Substitutions in an antibody Fv against a Bacillus cereus group glutaredoxin domain

The binder covered a surface made mostly of loops, bordered by helices and a short piece of strand, on a glutaredoxin domain-containing protein from the Bacillus cereus group. All structures and outcomes here came from computational prediction, and none was measured in the lab.

Target sequence: MKEIILYGHDRCPYCVNAKDWLGKNSIPFLMKDITIKENADEYAQYNEQGVPLLVVKDLENQTEEKLLGFNPDSYAKKIGK

Starting design: VH: EVQLLESGGRLVQPGGSLTLSCAASGFTVDDYYMSWLRQAPGKGLEWVSGIRLFSSRTYYAASVKGRFTISRDNSKNTLYLQMNSLTADDTAVYYCAKSGEYGGVFYGFAYWGQGTLVTVSS VL: DIQMTQSPSTLSASVGDRVNITCRASQSIGNELAWYQQKPGKAPKFLMYKNIIFHTGVPSRFSGSGSGTEFTLTISSLQPDDFATYYCQHDSVSSRTFGQGTKVEIK

Predicted structure:
């Protein structure tokens, strides 16, 4: 079971493209808008430079992977589509 | 298209205070990692402070921590550096800089202003 | 605090020479390194990050290599426009330290 979180904001075209890609591929995800302080604080703890930030948590293996920016091929590989 | 214009540099006495401004155009300042850097006359580059996008998280070089405060005003699309307790070691040209961006990934200091000179001397 | 040390501090070279500038980090920084060029009286110009050139304004004669603690900027055939001071920089969200610079001068 995987939990997918996307950190970003609506002025970021790569964030919009990532949301559209996840939707078109029927991938459930939690959108965390970093214009909201609590989400920005979570995002900041990953120490990544840029948006969007995709976090994929494997709840069974208790592992987590990050992907910075948006590239459809990279997303497909990370998520298994 | 990306333009950065620093202002506010002047002669100040030791122990004094000064606020620098960096007017930005061609992008929204709150959307990017922004920094102040400086260069003393005849010396190398030194990063001074940075501020993350949308986050209140700020970072400071050890040499200025506790004395300098970075901030931005998104309504004016402007970055600020408040400098307090100035010493001769703070004499430098101060630059503001914007990270580069490719595919949503930020990198380096891709855009720089022309700088503003701060001189701390009695 | 990660310290960046450049060598040499000054390098004399002729047009057409191959130039290597070395940057060493006090501890591993992976590939989180940027290079800049600066001419007197001008703001620095960004060259590359993680040994990748992102801007078309940076000539193909510039290349970067290395990872971990040791990095090299190479100019394959020095041109008159390349006489400048070059800086390396560790580029992370919380720590941004520059090397002391390498001045490339006309021999």
């Amino acid at each position: 079971m995987k939990e997918i979180i996307l950190y970003g904001h609506d002025r970021c075209p790569y964030c919009v493209n990532a949301k559209d890609w996840l939707g078109k591929n029927s991938i459930p995800f939690l959108m965390k808008d970093i214009t909201i302080k609590e989400n920005a604080d979570e995002y900041a703890q990953y120490n990544e430079q840029g948006v969007p930030l995709l976090v994929v948590k494997d709840l069974e293996n208790q592992t987590e992977e990050k992907l910075l920016g948006f590239n459809p091929d990279s997303y497909a590989k990370k998520i298994g589509k | 298209e990306v333009q950065l214009l620093e202002s506010g540099g002047r002669l100040v006495q030791p122990g004094g205070s000064l606020t620098l401004s960096c007017a930005a155009s061609g992008f929204t300042v709150d959307d990017y990692y922004m920094s102040w850097l400086r260069q003393a006359p005849g010396k190398g580059l030194e990063w001074v402070s940075g501020i993350r996008l949308f986050s209140s998280r700020t970072y400071y070089a050890a040499s200025v921590k506790g004395r300098f405060t970075i901030s931005r005003d998104n309504s004016k699309n402007t970055l600020y550096l408040q400098m307090n307790s100035l010493t001769a070691d703070d004499t430098a040209v101060y630059y503001c800089a914007k990270s580069g961006e490719y595919g949503g990934v930020f990198y380096g200091f891709a855009y720089w202003g022309q700088g503003t000179l701060v001189t701390v001397s009695s | 605090d990660i310290q960046m040390t450049q060598s040499p501090s000054t390098l004399s070279a002729s047009v057409g020479d191959r130039v290597n500038i070395t940057c060493r980090a006090s501890q591993s920084i992976g590939n989180e390194l940027a290079w800049y060029q600066q001419k007197p009286g001008k703001a620095p110009k960004f060259l590359m990050y993680k040994n990748i050139i992102f801007h078309t304004g940076v000539p193909s004669r510039f290349s970067g290599s290395g990872s971990g603690t040791e990095f090299t900027l190479t100019i394959s055939s020095l041109q008159p426009d390349d006489f400048a001071t070059y800086y390396c920089q560790h580029d992370s969200v919380s720590s941004r330290t520059f090397g002391q610079g390498t001045k490339v001068e006309i021999k």

Numbering runs sequentially along each chain and follows no antibody scheme. Each variant was built on the baseline, the best design up to that point, and compared with it.

The first substitution was heavy-chain Arg57 to His, in CDR-H2, where the arginine lay against the target's helical Ala44. With this change, the binder was predicted to grip about as tightly as the baseline, which stayed in place. Histidine also rested on Ala44, so that contact apparently did not need a long, charged side chain.

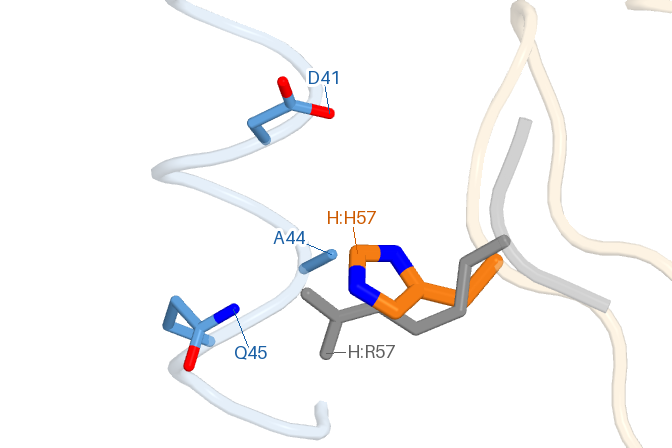
Heavy-chain Arg57 to His, with the old side chain in gray, the new one in orange and target Asp41, Ala44 and Gln45 in blue. Here and below, any dashes link polar atoms that lie close in one sampled model; the discussion ignores those that don't recur across predictions.

Heavy-chain Thr28 to Gly was paired with heavy-chain Gly104 to Asp. Thr28 only grazed target Arg11, while Gly104, in CDR-H3, made a backbone hydrogen bond with target Val51. Compared with the baseline, the variant showed a large loss of predicted affinity and was dropped. The model could not place it reliably on the target. A charged side chain may not have fitted where the backbones met, although the substitutions were not separated.

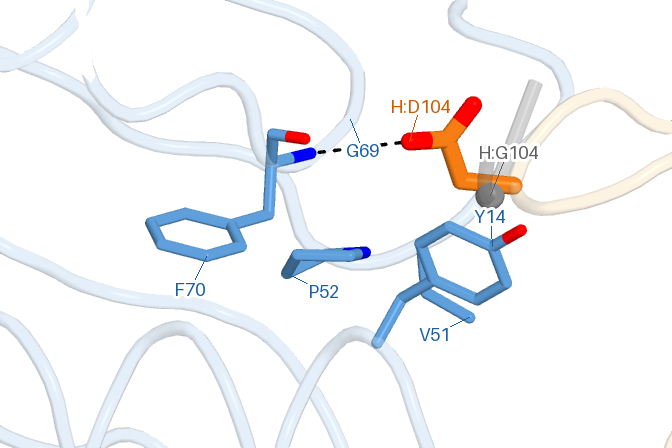
Heavy-chain Gly104 to Asp, with target Tyr14, Val51, Pro52, Gly69 and Phe70.

Another variant combined heavy-chain Asp31 to Phe with heavy-chain Leu53 to Pro. Asp31 touched target His9 and formed a salt bridge with Arg11, and Leu53 sat against target Ile34, Tyr43 and Val51. The computed verdict was a badly impaired binder, and it was discarded. Phe31 still touched His9 and Arg11 but could not pair charges, and Pro53 held no lasting contact. Heavy-chain Ser55 gained a hydrogen bond to target Asp41, while heavy-chain Glu101 left target Tyr14. Losing the salt bridge, the hydrophobic packing or both could explain the result.

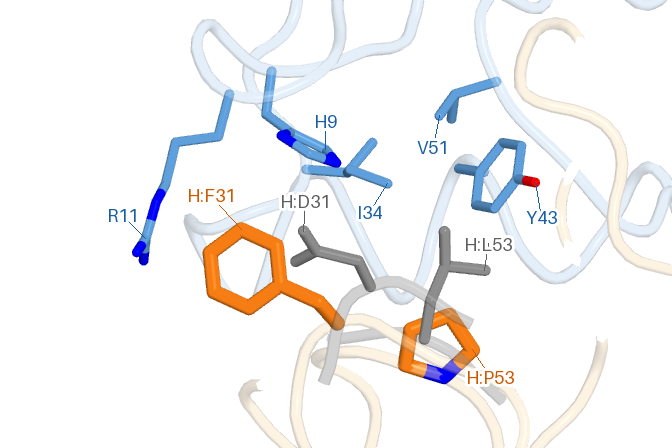
Heavy-chain Asp31 to Phe and Leu53 to Pro, with target His9, Arg11, Ile34, Tyr43 and Val51.

Heavy-chain Gly104 to Val changed only the glycine whose backbone bonded to target Val51. The binder was expected to hold far more loosely, so the baseline kept glycine. Again no dependable binding arrangement emerged. Taken with the aspartate variant, this suggested that the site lacked room for a side chain or needed a backbone shape that glycine adopts easily.

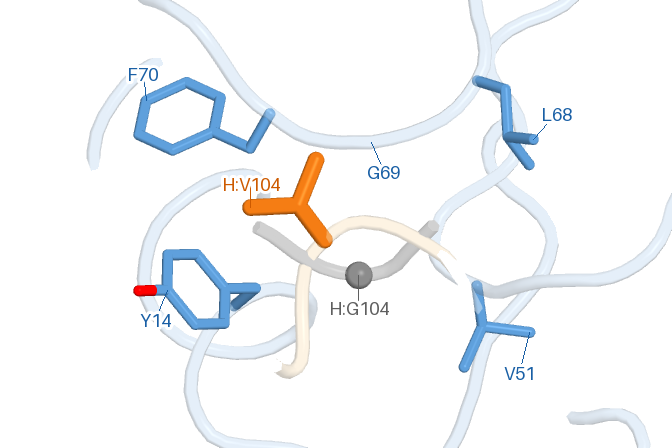
Heavy-chain Gly104 to Val, with target Tyr14, Val51, Leu68, Gly69 and Phe70.

Heavy-chain Phe106 to Pro replaced a CDR-H3 residue that lay over target Gln49 and Gly50 and bonded to the Gln49 backbone. Predicted affinity fell below the baseline's, and the substitution was not kept. Proline touched the same residues, but the hydrogen bond was gone, and heavy-chain Leu53 shifted from target Ile34 and Val51 toward Gln49. Proline has neither a backbone NH nor a broad aromatic face, and either absence may have mattered.

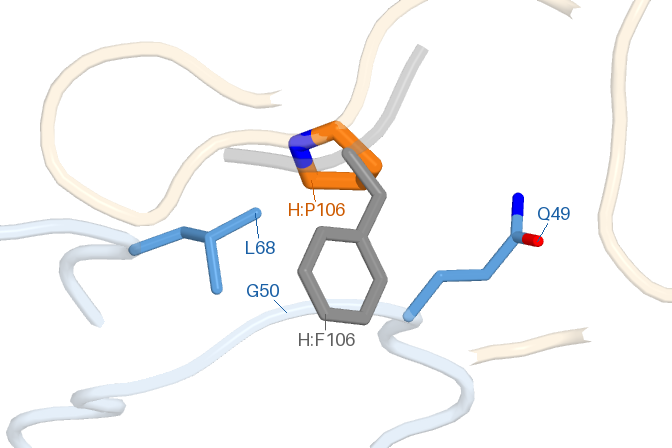
Heavy-chain Phe106 to Pro, with target Gln49, Gly50 and Leu68.

Heavy-chain Gly103 to Ala altered a CDR-H3 residue that shared a backbone hydrogen bond with target Phe70. The model's verdict was an improved binder, which became the baseline. Alanine kept the bond and added contact with target Tyr14. Its methyl group may have supplied a little hydrophobic packing against the ring.

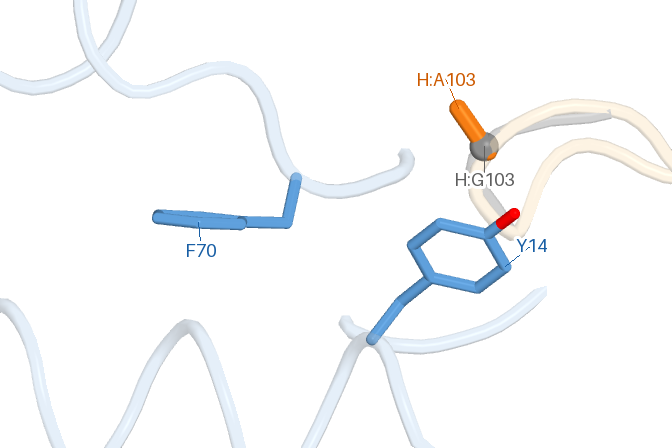
Heavy-chain Gly103 to Ala, with target Tyr14 and Phe70.

Heavy-chain Phe54 to Trp enlarged a CDR-H2 ring that contacted target His9, Arg11, Ile34 and Thr35. The binder was predicted to grip more loosely than the baseline, and phenylalanine stayed. Tryptophan retained Ile34 and Thr35 but lost His9 and Arg11, perhaps because the larger ring could not settle between these loops in the same way.

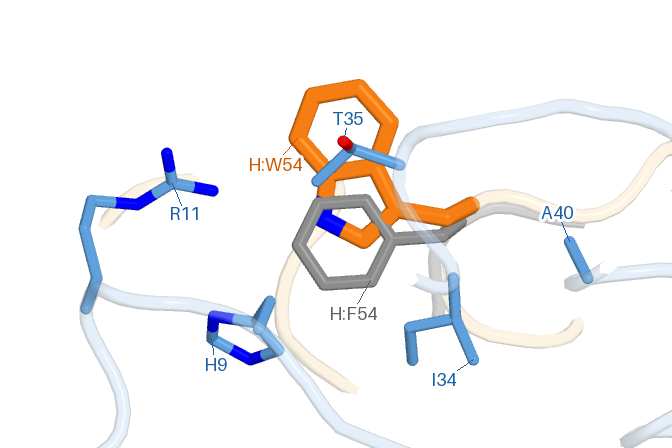
Heavy-chain Phe54 to Trp, with target His9, Arg11, Ile34, Thr35 and Ala40.

Heavy-chain Ala103 to Phe revisited the residue that touched target Tyr14 and bonded to Phe70. Computed affinity was essentially unchanged, so alanine remained. Phenylalanine preserved both interactions, while heavy-chain Phe54 lost touch with target Arg11. The position seemed open enough to accept a ring without benefiting from it.

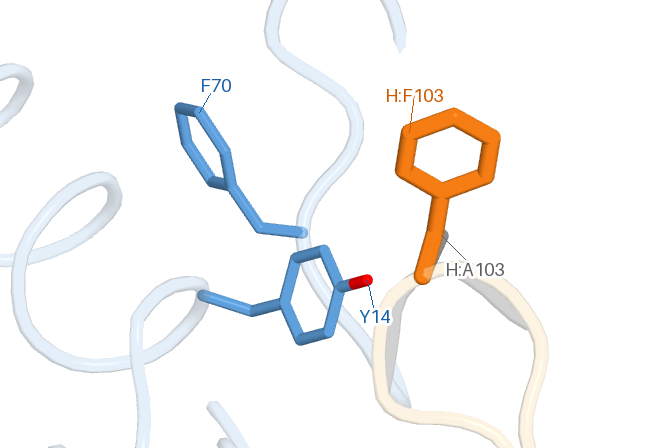
Heavy-chain Ala103 to Phe, with target Tyr14 and Phe70.

Heavy-chain Arg52 to Tyr came together with heavy-chain Leu53 to Ala. Arg52 touched target Ala44 and hydrogen-bonded to the Glu48 backbone, and Leu53 covered target Ile34, Tyr43 and Val51. The prediction was a severely impaired binder, which was set aside. Its position on the target was too uncertain to read contacts from. Losing arginine's hydrogen bond or leucine's bulk could each have contributed.

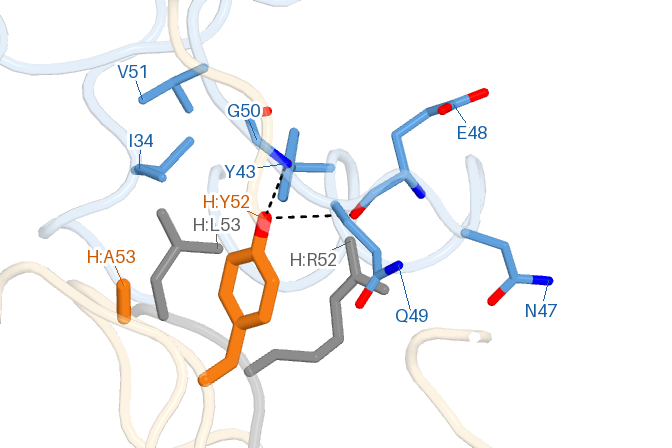
Heavy-chain Arg52 to Tyr and Leu53 to Ala, with target Ile34, Tyr43, Asn47, Glu48, Gln49, Gly50 and Val51.

Heavy-chain Phe54 to Gln put a polar side chain in place of the ring beside target His9, Arg11, Ile34 and Thr35. The modelled grip was much looser than the baseline's, and the variant was dropped. Like tryptophan, glutamine kept only Ile34 and Thr35. Its larger penalty suggested that hydrophobic surface mattered here as well as shape.

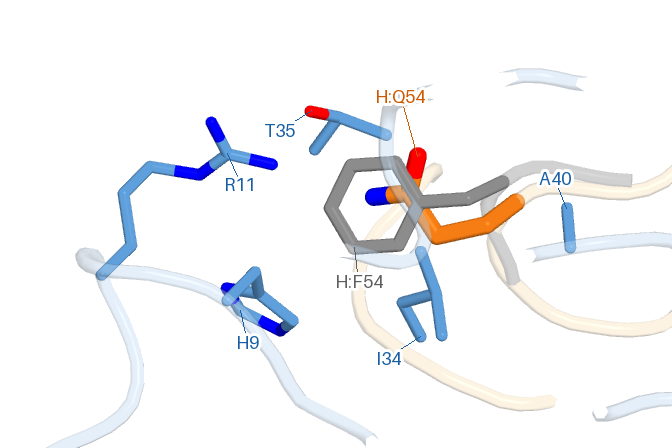
Heavy-chain Phe54 to Gln, with target His9, Arg11, Ile34, Thr35 and Ala40.

Heavy-chain Glu101 to Gly was combined with light-chain Arg96 to Ala. Glu101 rested on target Tyr14, and Arg96, in CDR-L3, hydrogen-bonded to target Gln49. Against the baseline, predicted affinity dropped sharply, and neither substitution was kept. Neither new residue stayed in contact with the target. Glycine might also have loosened CDR-H3, but the pairing left the cause unresolved.

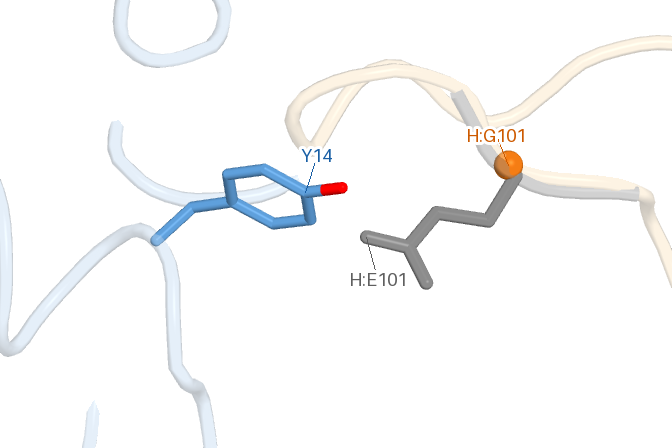
Heavy-chain Glu101 to Gly, with target Tyr14.

Heavy-chain Ser56 to Ile was combined with light-chain Arg96 to Val. Ser56, in CDR-H2, only brushed target Lys37, while Arg96 supplied its hydrogen bond to Gln49. The computed verdict was an improved binder, and both substitutions entered the baseline. Ile56 lay against Ala40 and Tyr43 on the target's helix, and Val96 made no persistent contact. Heavy-chain Arg52 traded its Ala44 contact for a hydrogen bond to Tyr43, heavy-chain Arg57 gained a salt bridge with Asp41, and heavy-chain Phe54 lost Arg11. Hydrophobic packing on the helix was a plausible source of the gain, though neither substitution was tested alone. The Arg96 hydrogen bond was dispensable here, hinting that Glu101 had mattered in the previous variant.

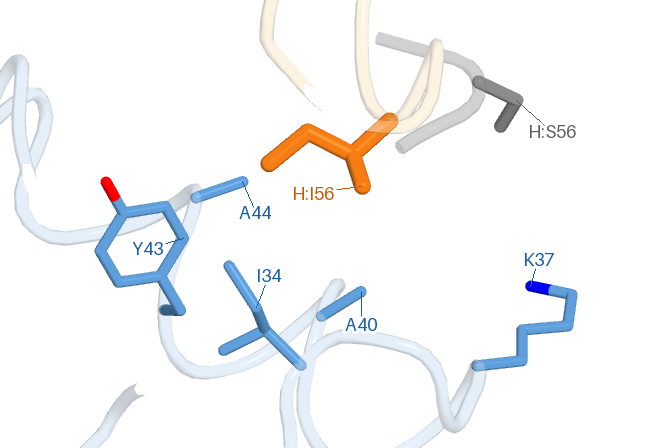
Heavy-chain Ser56 to Ile, with target Ile34, Lys37, Ala40, Tyr43 and Ala44.

Heavy-chain Phe106 to Asn returned to the ring over target Gln49 and Gly50. The binder was expected to grip far more loosely than the baseline, so phenylalanine was retained. Asparagine kept those contacts and the backbone bond to Gln49, although heavy-chain Arg52 lost its bond to target Tyr43. Since proline had also done worse, the large nonpolar ring itself was probably important.

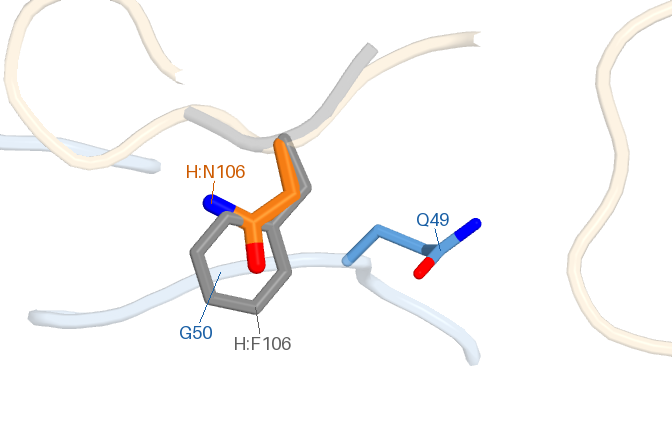
Heavy-chain Phe106 to Asn, with target Gln49 and Gly50.

Heavy-chain Tyr33 to Ser shortened a CDR-H1 residue that leaned on target Gln49. Predicted affinity was about level with the baseline's, and tyrosine stayed. Serine hydrogen-bonded to Gln49, while the bond from heavy-chain Arg52 to Tyr43 and the contact of light-chain Val93 with Gln49 disappeared. The gain and losses may have roughly cancelled.

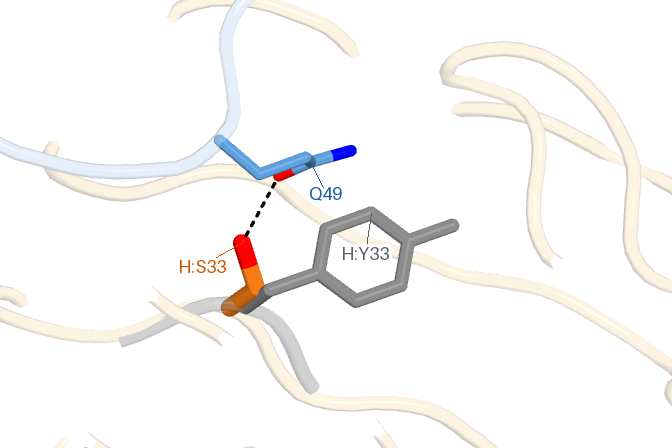
Heavy-chain Tyr33 to Ser, with target Gln49.

Heavy-chain Ala103 to Gly reverted the residue that touched target Tyr14 and bonded to Phe70. The model judged this an equivalent binder, and the baseline kept alanine. Glycine held the backbone bond but lost Tyr14. The earlier advantage of alanine therefore did not recur in this background, for reasons the contacts did not reveal.

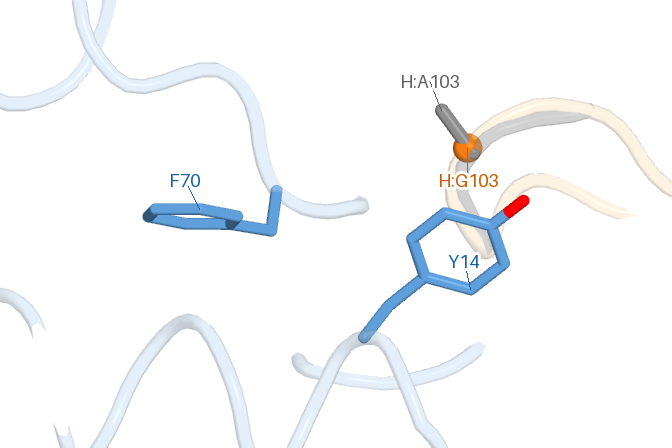
Heavy-chain Ala103 to Gly, with target Tyr14 and Phe70.

The best design carried heavy-chain Ser56 to Ile, heavy-chain Gly103 to Ala and light-chain Arg96 to Val. It was predicted to bind far better than the starting design, with a confidently modelled interface.

Final design: VH: EVQLLESGGRLVQPGGSLTLSCAASGFTVDDYYMSWLRQAPGKGLEWVSGIRLFSIRTYYAASVKGRFTISRDNSKNTLYLQMNSLTADDTAVYYCAKSGEYAGVFYGFAYWGQGTLVTVSS VL: DIQMTQSPSTLSASVGDRVNITCRASQSIGNELAWYQQKPGKAPKFLMYKNIIFHTGVPSRFSGSGSGTEFTLTISSLQPDDFATYYCQHDSVSSVTFGQGTKVEIK

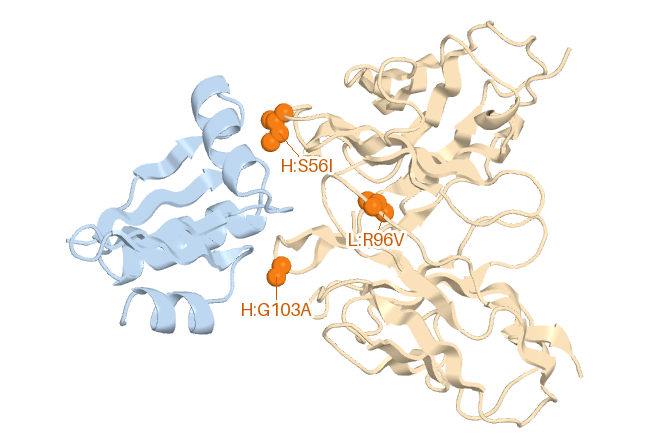
The final complex, with the target in pale blue, the binder in pale orange and the side chains that differ from the start as orange spheres.

Overall, the predictions favored a heavy-chain CDR-H3 that paired its backbone with target Gln49, Val51 and Phe70, using glycine at 104 and phenylalanine at 106. In heavy-chain CDR-H2, they favored phenylalanine at 54 against target His9, Ile34 and Thr35. Evidence from paired substitutions also supported hydrophobic heavy-chain Leu53 and Ile56 around target Tyr43, and keeping heavy-chain Asp31 by Arg11, Arg52 by the Glu48 backbone and Glu101 by Tyr14. Heavy-chain positions 33, 57 and 103 tolerated the alternatives tried, and light-chain 96 did not require arginine. The changes to avoid, according to the predictions, were an added side chain at heavy-chain 104, a polar residue or bulkier ring at 54, and a small polar residue or proline at 106.